# Designing a nanobody against a CARD domain

The nanobody covers a patch of helices and loops on its target, a CARD domain-containing protein from amniotes. One stretch of this surface presents glutamates beside a leucine, and another runs from a short loop into a helix that carries a proline and a tryptophan.

Target sequence: IDARDKQVLRSLRLELGAELLVEGLIIQYLYQEEILTENHVEVIKSQVTNHRKTMMFLDILPTRGPKAFDTFLDSLQAFPWIKEKLEKKRKETVPEDPAGDEEAYDL

Starting nanobody: QVQLQESGGGLVQAGGSLRLSCAASGSISIIYAMGWYRQAPGKEREFVATILLTGSIHYADSVKGRFTISRDNAKNTVYLQMNSLKPEDTAVYYCAVLVELYDSPGSSYFYWGQGTQVTVSS

Residues are numbered sequentially along each chain, not by an antibody scheme. At the start, the binder's CDR2 loop (T50, L52, S56, H58) meets target E19 and W81, and Y32 in CDR1 rests on target L21. In CDR3, S107 and S108 hydrogen-bond to target E23, while L98 and F110 cover the target loop from Q77 to F79. Framework residues Y37 and F47 lie against target P80.

All structures and effects here are computed predictions, not measurements. Each step mutates the working design, the best sequence up to that point.

Step 1. Introducing T50D, L52G and S107D is predicted to lower binding sharply. Binder T50 and L52 originally lie against target W81, with L52 also reaching E19, and S107 hydrogen-bonds to target E23. The variant cannot be placed reliably, so its contacts are unknown. Removing a leucine while adding negative charges near glutamates is plausibly costly, but no single mutation can be blamed.

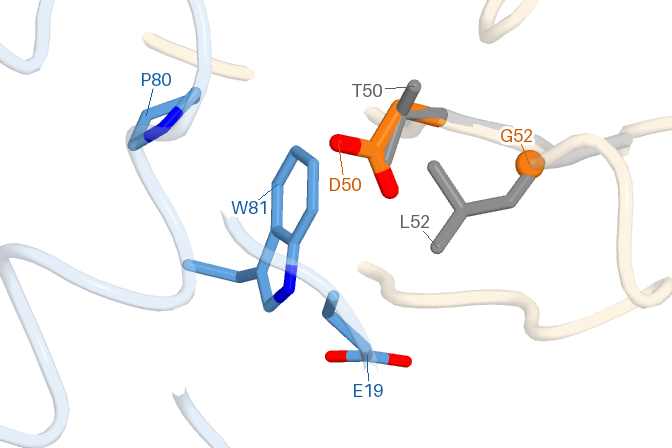
T50D and L52G, with the variant overlaid on the earlier pose, showing old side chains in gray, new ones in orange and target E19, P80 and W81 in blue. The close-ups each come from a single predicted structure, whose polar contacts are dashed; the text counts only contacts that most of the models share.

Step 2. With S107N in place, the modelled nanobody engages the target about as well as the working design. The CDR3 serine's hydrogen bond to target E23 disappears, and the asparagine only grazes G24, while binder F110 gains contact with target L25. That hydrogen bond therefore seems dispensable, or at least easily offset. The starting sequence remains the working design.

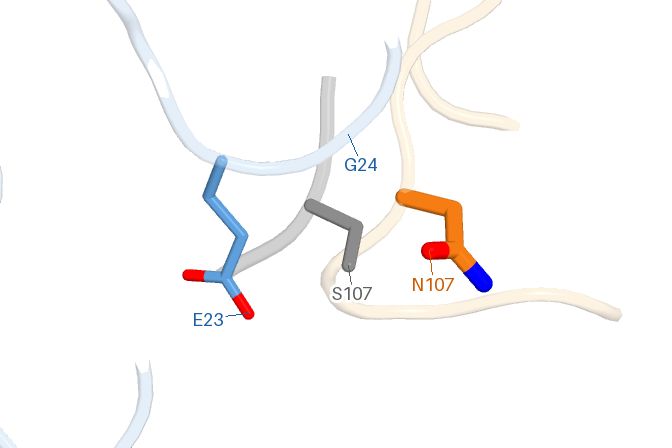
S107N beside target E23 and G24.

Step 3. As a result of T50V, S107L and F110N, predicted affinity decreases steeply. The replaced residues touch target W81, E23 and the Q77–A78 pair, respectively, and no trustworthy pose emerges for the variant. Asparagine at binder position 110 offers much less nonpolar surface than phenylalanine, which could matter against an alanine, though the other mutations may share the cost.

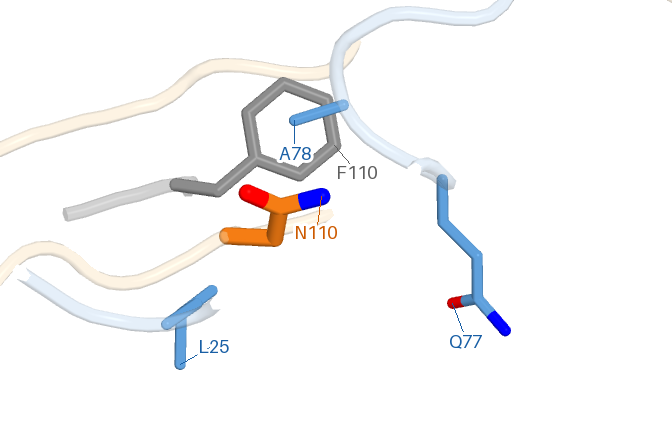
F110N with target L25, Q77 and A78.

Step 4. Introducing S107V, S108W and F110L in CDR3 is expected to raise binding greatly. V107 packs against target E23 in place of a hydrogen bond. W108 keeps the backbone-to-backbone bond with E23 and adds packing against target L21, while L110 still covers Q77 and A78. Elsewhere, binder Y32 gains a hydrogen bond to the target E19 backbone, binder F47 reaches W81, and binder D61 no longer sits near the like-charged target E84. Covering a leucine with a large ring is an attractive explanation, but the gain belongs to the three mutations together. All are carried into the working design.

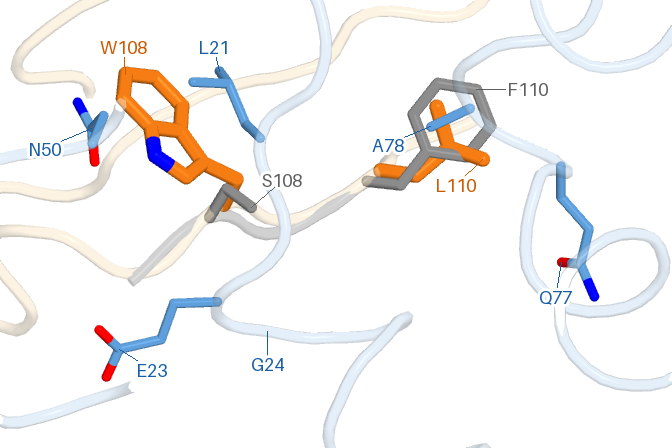
S108W and F110L among target L21, E23, G24, N50, Q77 and A78.

Step 5. With Y32R, H58P and G106S in place, computed binding is far weaker than for the working design. R32 loses the tyrosine's hold on target E19 and scarcely reaches L21. P58 still touches target W81, but proline cannot supply histidine's hydrogen bonds to E19 and W81. S106 makes no lasting contact where glycine made only faint ones. The nanobody shifts, and despite some new CDR3 packing, the bonds from binder S56 to target E19 and from W108 to the target E23 backbone are lost.

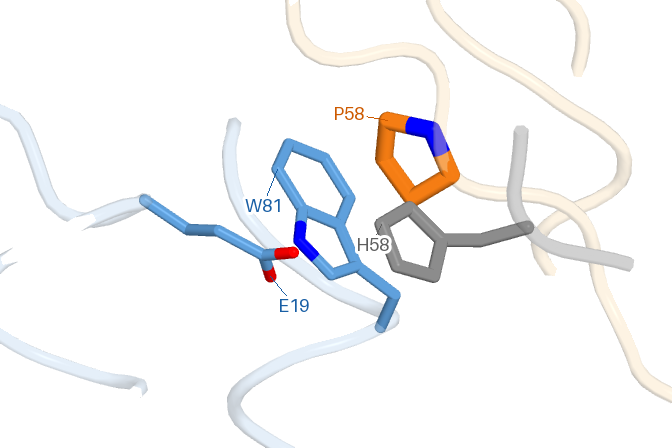
H58P next to target E19 and W81.

Step 6. As a result of L98T, modelled affinity decreases. This CDR3 leucine lies against target A78 and F79. Threonine keeps the A78 contact and hydrogen-bonds to its backbone, but gives up F79, which binder Y32 now touches. A likely reading is that a hydroxyl suits this nonpolar spot poorly: a new hydrogen bond does not always repay the cost of taking a polar group out of water.

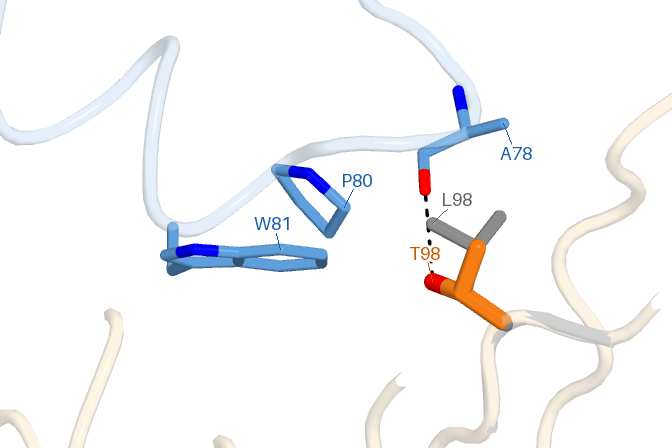
L98T near target A78, P80 and W81, with the old binder overlaid on the new pose.

Step 7. Introducing A33T, Y102E and W108N is predicted to weaken binding greatly. Binder positions 33 and 102 have no stable target contact beforehand, and afterwards only T33 brushes A78 and W81. N108 hydrogen-bonds to the target E23 backbone but lacks the tryptophan's packing on L21. Binder Y32 also loses its bond to E19, and V107 its contact with E23. The missing tryptophan is the natural suspect, although this step does not isolate it.

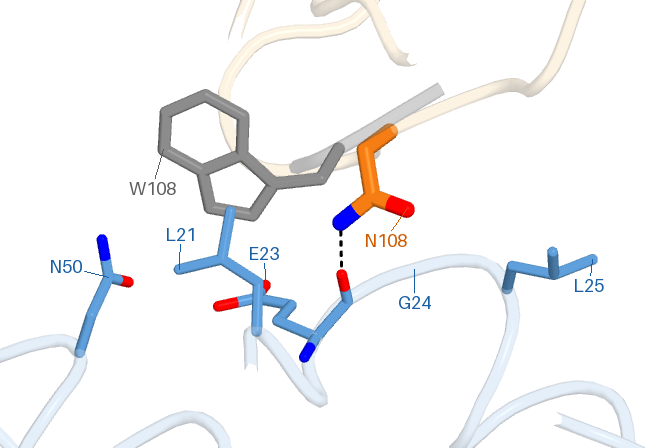
W108N with target L21, E23, G24, L25 and N50.

Step 8. With Y32V, T50G and L52F in place, the target is expected to be engaged much less well. In the working design, these CDR1 and CDR2 residues together cover target E19, L21 and W81. The variant has no dependable bound arrangement to inspect. Shrinking two side chains while enlarging a third may spoil the fit across this patch.

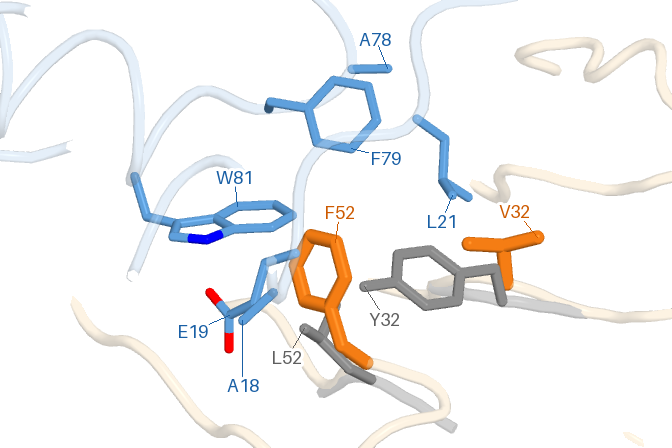
L52F and Y32V, with the variant set on the earlier pose, near target A18, E19, L21, A78, F79 and W81.

Step 9. As a result of Y32R, H58I and L110V, computed affinity falls a long way. The original residues hold target E19 and L21 (Y32), E19 and W81 (H58), and Q77 and A78 (L110). The new pose is too uncertain to reveal what survives. Isoleucine has no side-chain group that could replace histidine's hydrogen bonds, which is one possible contributor.

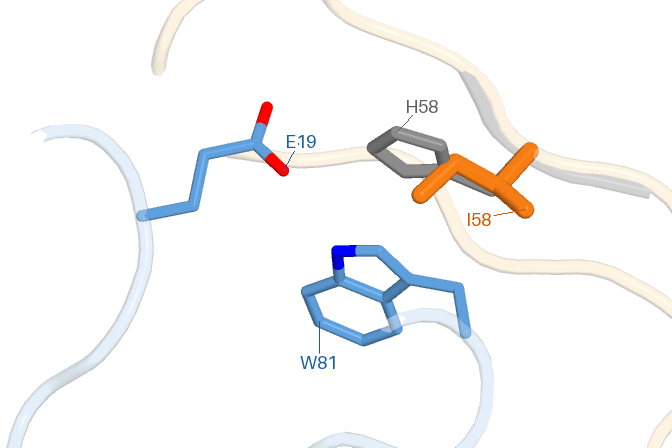
H58I by target E19 and W81, with the variant superimposed on the earlier pose.

Step 10. Introducing S56L, L98I and L110V lowers predicted binding. L56 rests against target E19 where serine donated a hydrogen bond. I98 still contacts target A78 and F79, while the shorter V110 keeps A78 but lets go of Q77. Either depriving the glutamate of a polar partner or thinning the packing could account for the decline, and a cost from I98 cannot be excluded.

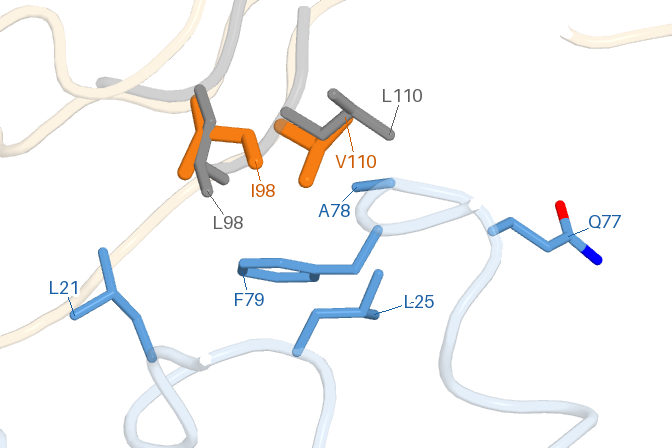
L98I and L110V with target L21, L25, Q77, A78 and F79.

Step 11. With G106D in place, modelled binding matches that of the working design fairly closely. The CDR3 glycine only skims target E23, N50 and K53, whereas aspartate settles against K53. Opposite charges might seem helpful, but the acidic target E23 is also nearby and may cancel the benefit. The mutation is not carried forward.

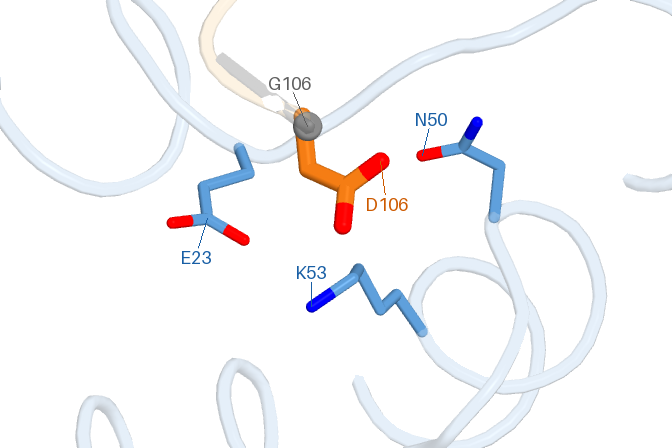
G106D beside target E23, N50 and K53.

Step 12. As a result of L52F, predicted affinity drops sharply. The CDR2 leucine spans target E19 and W81, while phenylalanine contacts F79 and W81 in a shifted pose. Binder Y32, S56 and H58 all lose their hydrogen bonds to target E19, and new CDR3 contacts with target G24, L25 and Q28 do not compensate. The ring appears too bulky for this space, so one substitution disturbs a whole polar network.

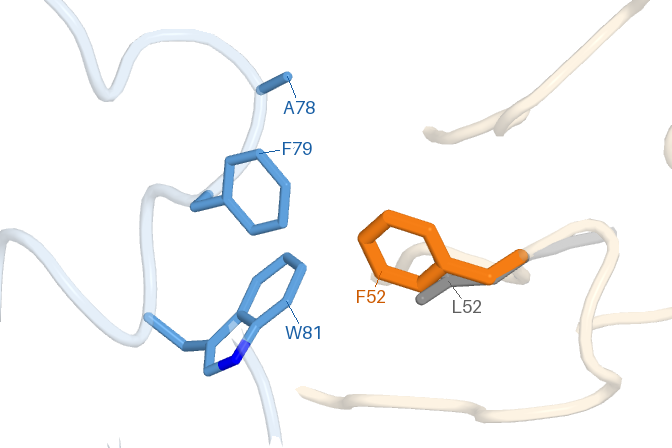
L52F with target A78, F79 and W81, the old binder being overlaid on the new pose.

Step 13. Introducing Y32K is expected to lower binding substantially. Lysine retains contact with target L21 but loses the tyrosine's packing and backbone hydrogen bond at E19. Binder L52 and S56 also release E19, and F47 leaves target W81. A positive charge near a glutamate is thus no guarantee of improvement, and the tyrosine's shape and hydrogen bond probably help seat the neighbouring residues.

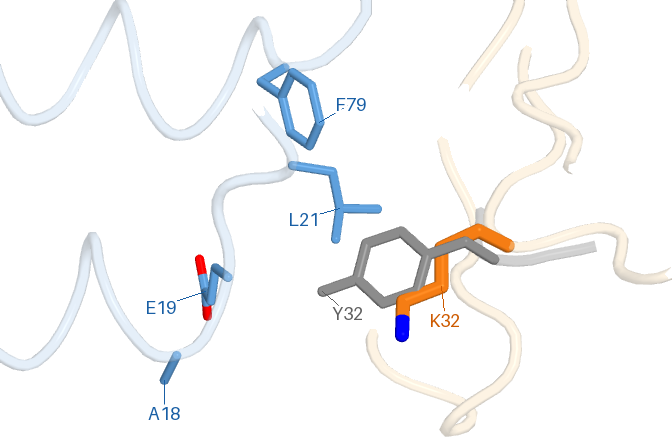
Y32K among target A18, E19, L21 and F79.

Step 14. With L52S, H58G and V107L in place, computed engagement is far poorer than for the working design. Binder L52 and H58 both bridge target E19 and W81, and V107 leans on target E23. No reliable placement is found for the variant. Serine and glycine strip away much of CDR2's contact surface, a reasonable explanation, although the effect of V107L cannot be separated out.

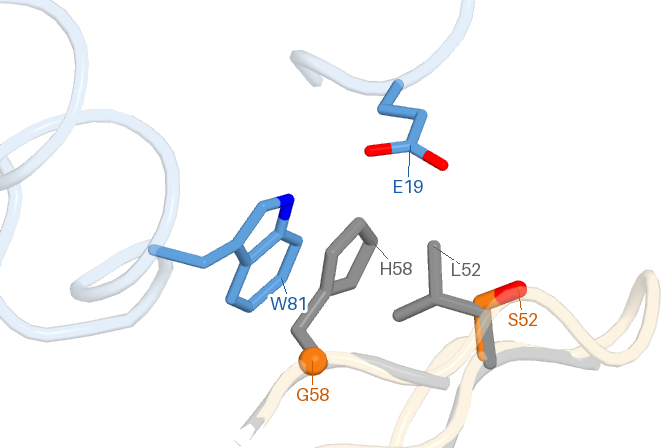
H58G and L52S near target E19 and W81, with the variant placed on the earlier pose.

Step 15. As a result of L98V, predicted affinity increases. Valine keeps the packing against target A78 and gives up the leucine's contact with F79, so the contacts alone do not explain the gain. Step 6 offers a useful comparison: threonine has nearly the same shape but is polar, and it fares worse than leucine. Binder position 98 therefore seems to prefer a side chain that is both compact and nonpolar. V98 joins the working design.

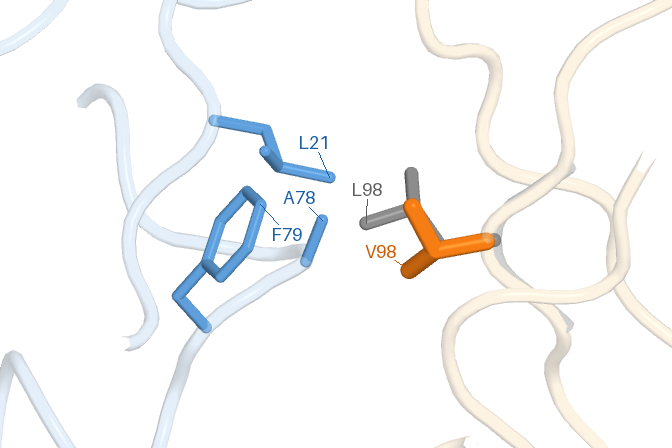
L98V with target L21, A78 and F79.

Step 16. Introducing Y32W, T50I and L110I is predicted to reduce binding greatly. W32 reproduces the tyrosine's contacts with target E19 and L21, and I50 touches W81 as threonine did. I110 keeps target A78 but loses Q77, and binder D61 again approaches the like-charged target E84. These modest differences do not clearly explain so large a loss. Touching the same residues need not mean fitting them equally well.

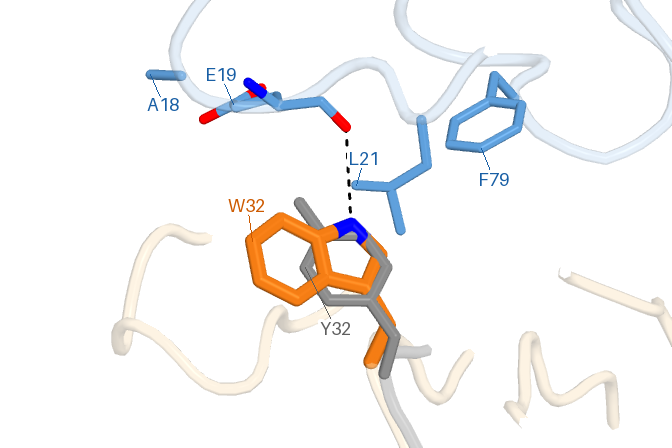
Y32W beside target A18, E19, L21 and F79.

Step 17. With L52I in place, the modelled nanobody engages the target less well than the working design. Isoleucine contacts target E19 and W81 just as leucine does, so no lost partner accounts for the result. It branches closer to the backbone, which may make it fit less comfortably. Together with step 12, this suggests that binder position 52 is sensitive to shape as well as size.

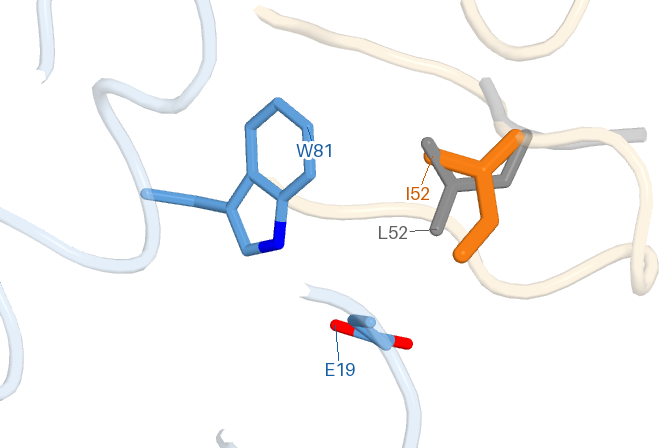
L52I next to target E19 and W81.

The best design overall is the one from step 15, carrying L98V, S107V, S108W and F110L, all in CDR3. It is predicted to bind far better than the starting nanobody. Its interface is modelled with confidence, and in it binder W108 also packs against and hydrogen-bonds to target N50.

Final nanobody: QVQLQESGGGLVQAGGSLRLSCAASGSISIIYAMGWYRQAPGKEREFVATILLTGSIHYADSVKGRFTISRDNAKNTVYLQMNSLKPEDTAVYYCAVVVELYDSPGVWYLYWGQGTQVTVSS

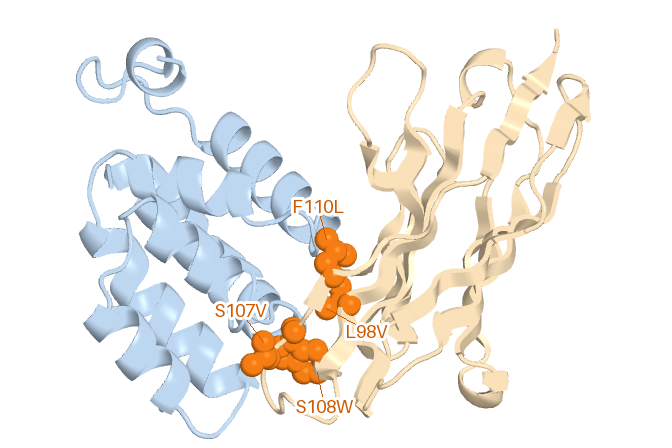
The whole final complex, with the target in pale blue, the binder in pale orange and the side chains that differ from the start as orange spheres.

Around target E19, L21 and W81, the predictions favor keeping the binder's original CDR1 and CDR2. That means tyrosine at 32 and leucine at 52, both supported by single mutations, alongside T50 and the hydrogen-bonding S56 and H58, which are tested only in combinations. Framework Y37 and F47 cover target P80 but are never varied.

In CDR3, the predictions favor nonpolar packing: a compact valine at 98 against target A78 and, as a group, valine at 107 against E23, tryptophan at 108 against L21 and N50, and leucine at 110 over Q77 and A78. They argue against lysine at binder position 32, phenylalanine or isoleucine at 52, a polar threonine at 98, and combinations that remove W108 or leave target E19 without its hydrogen-bond partners.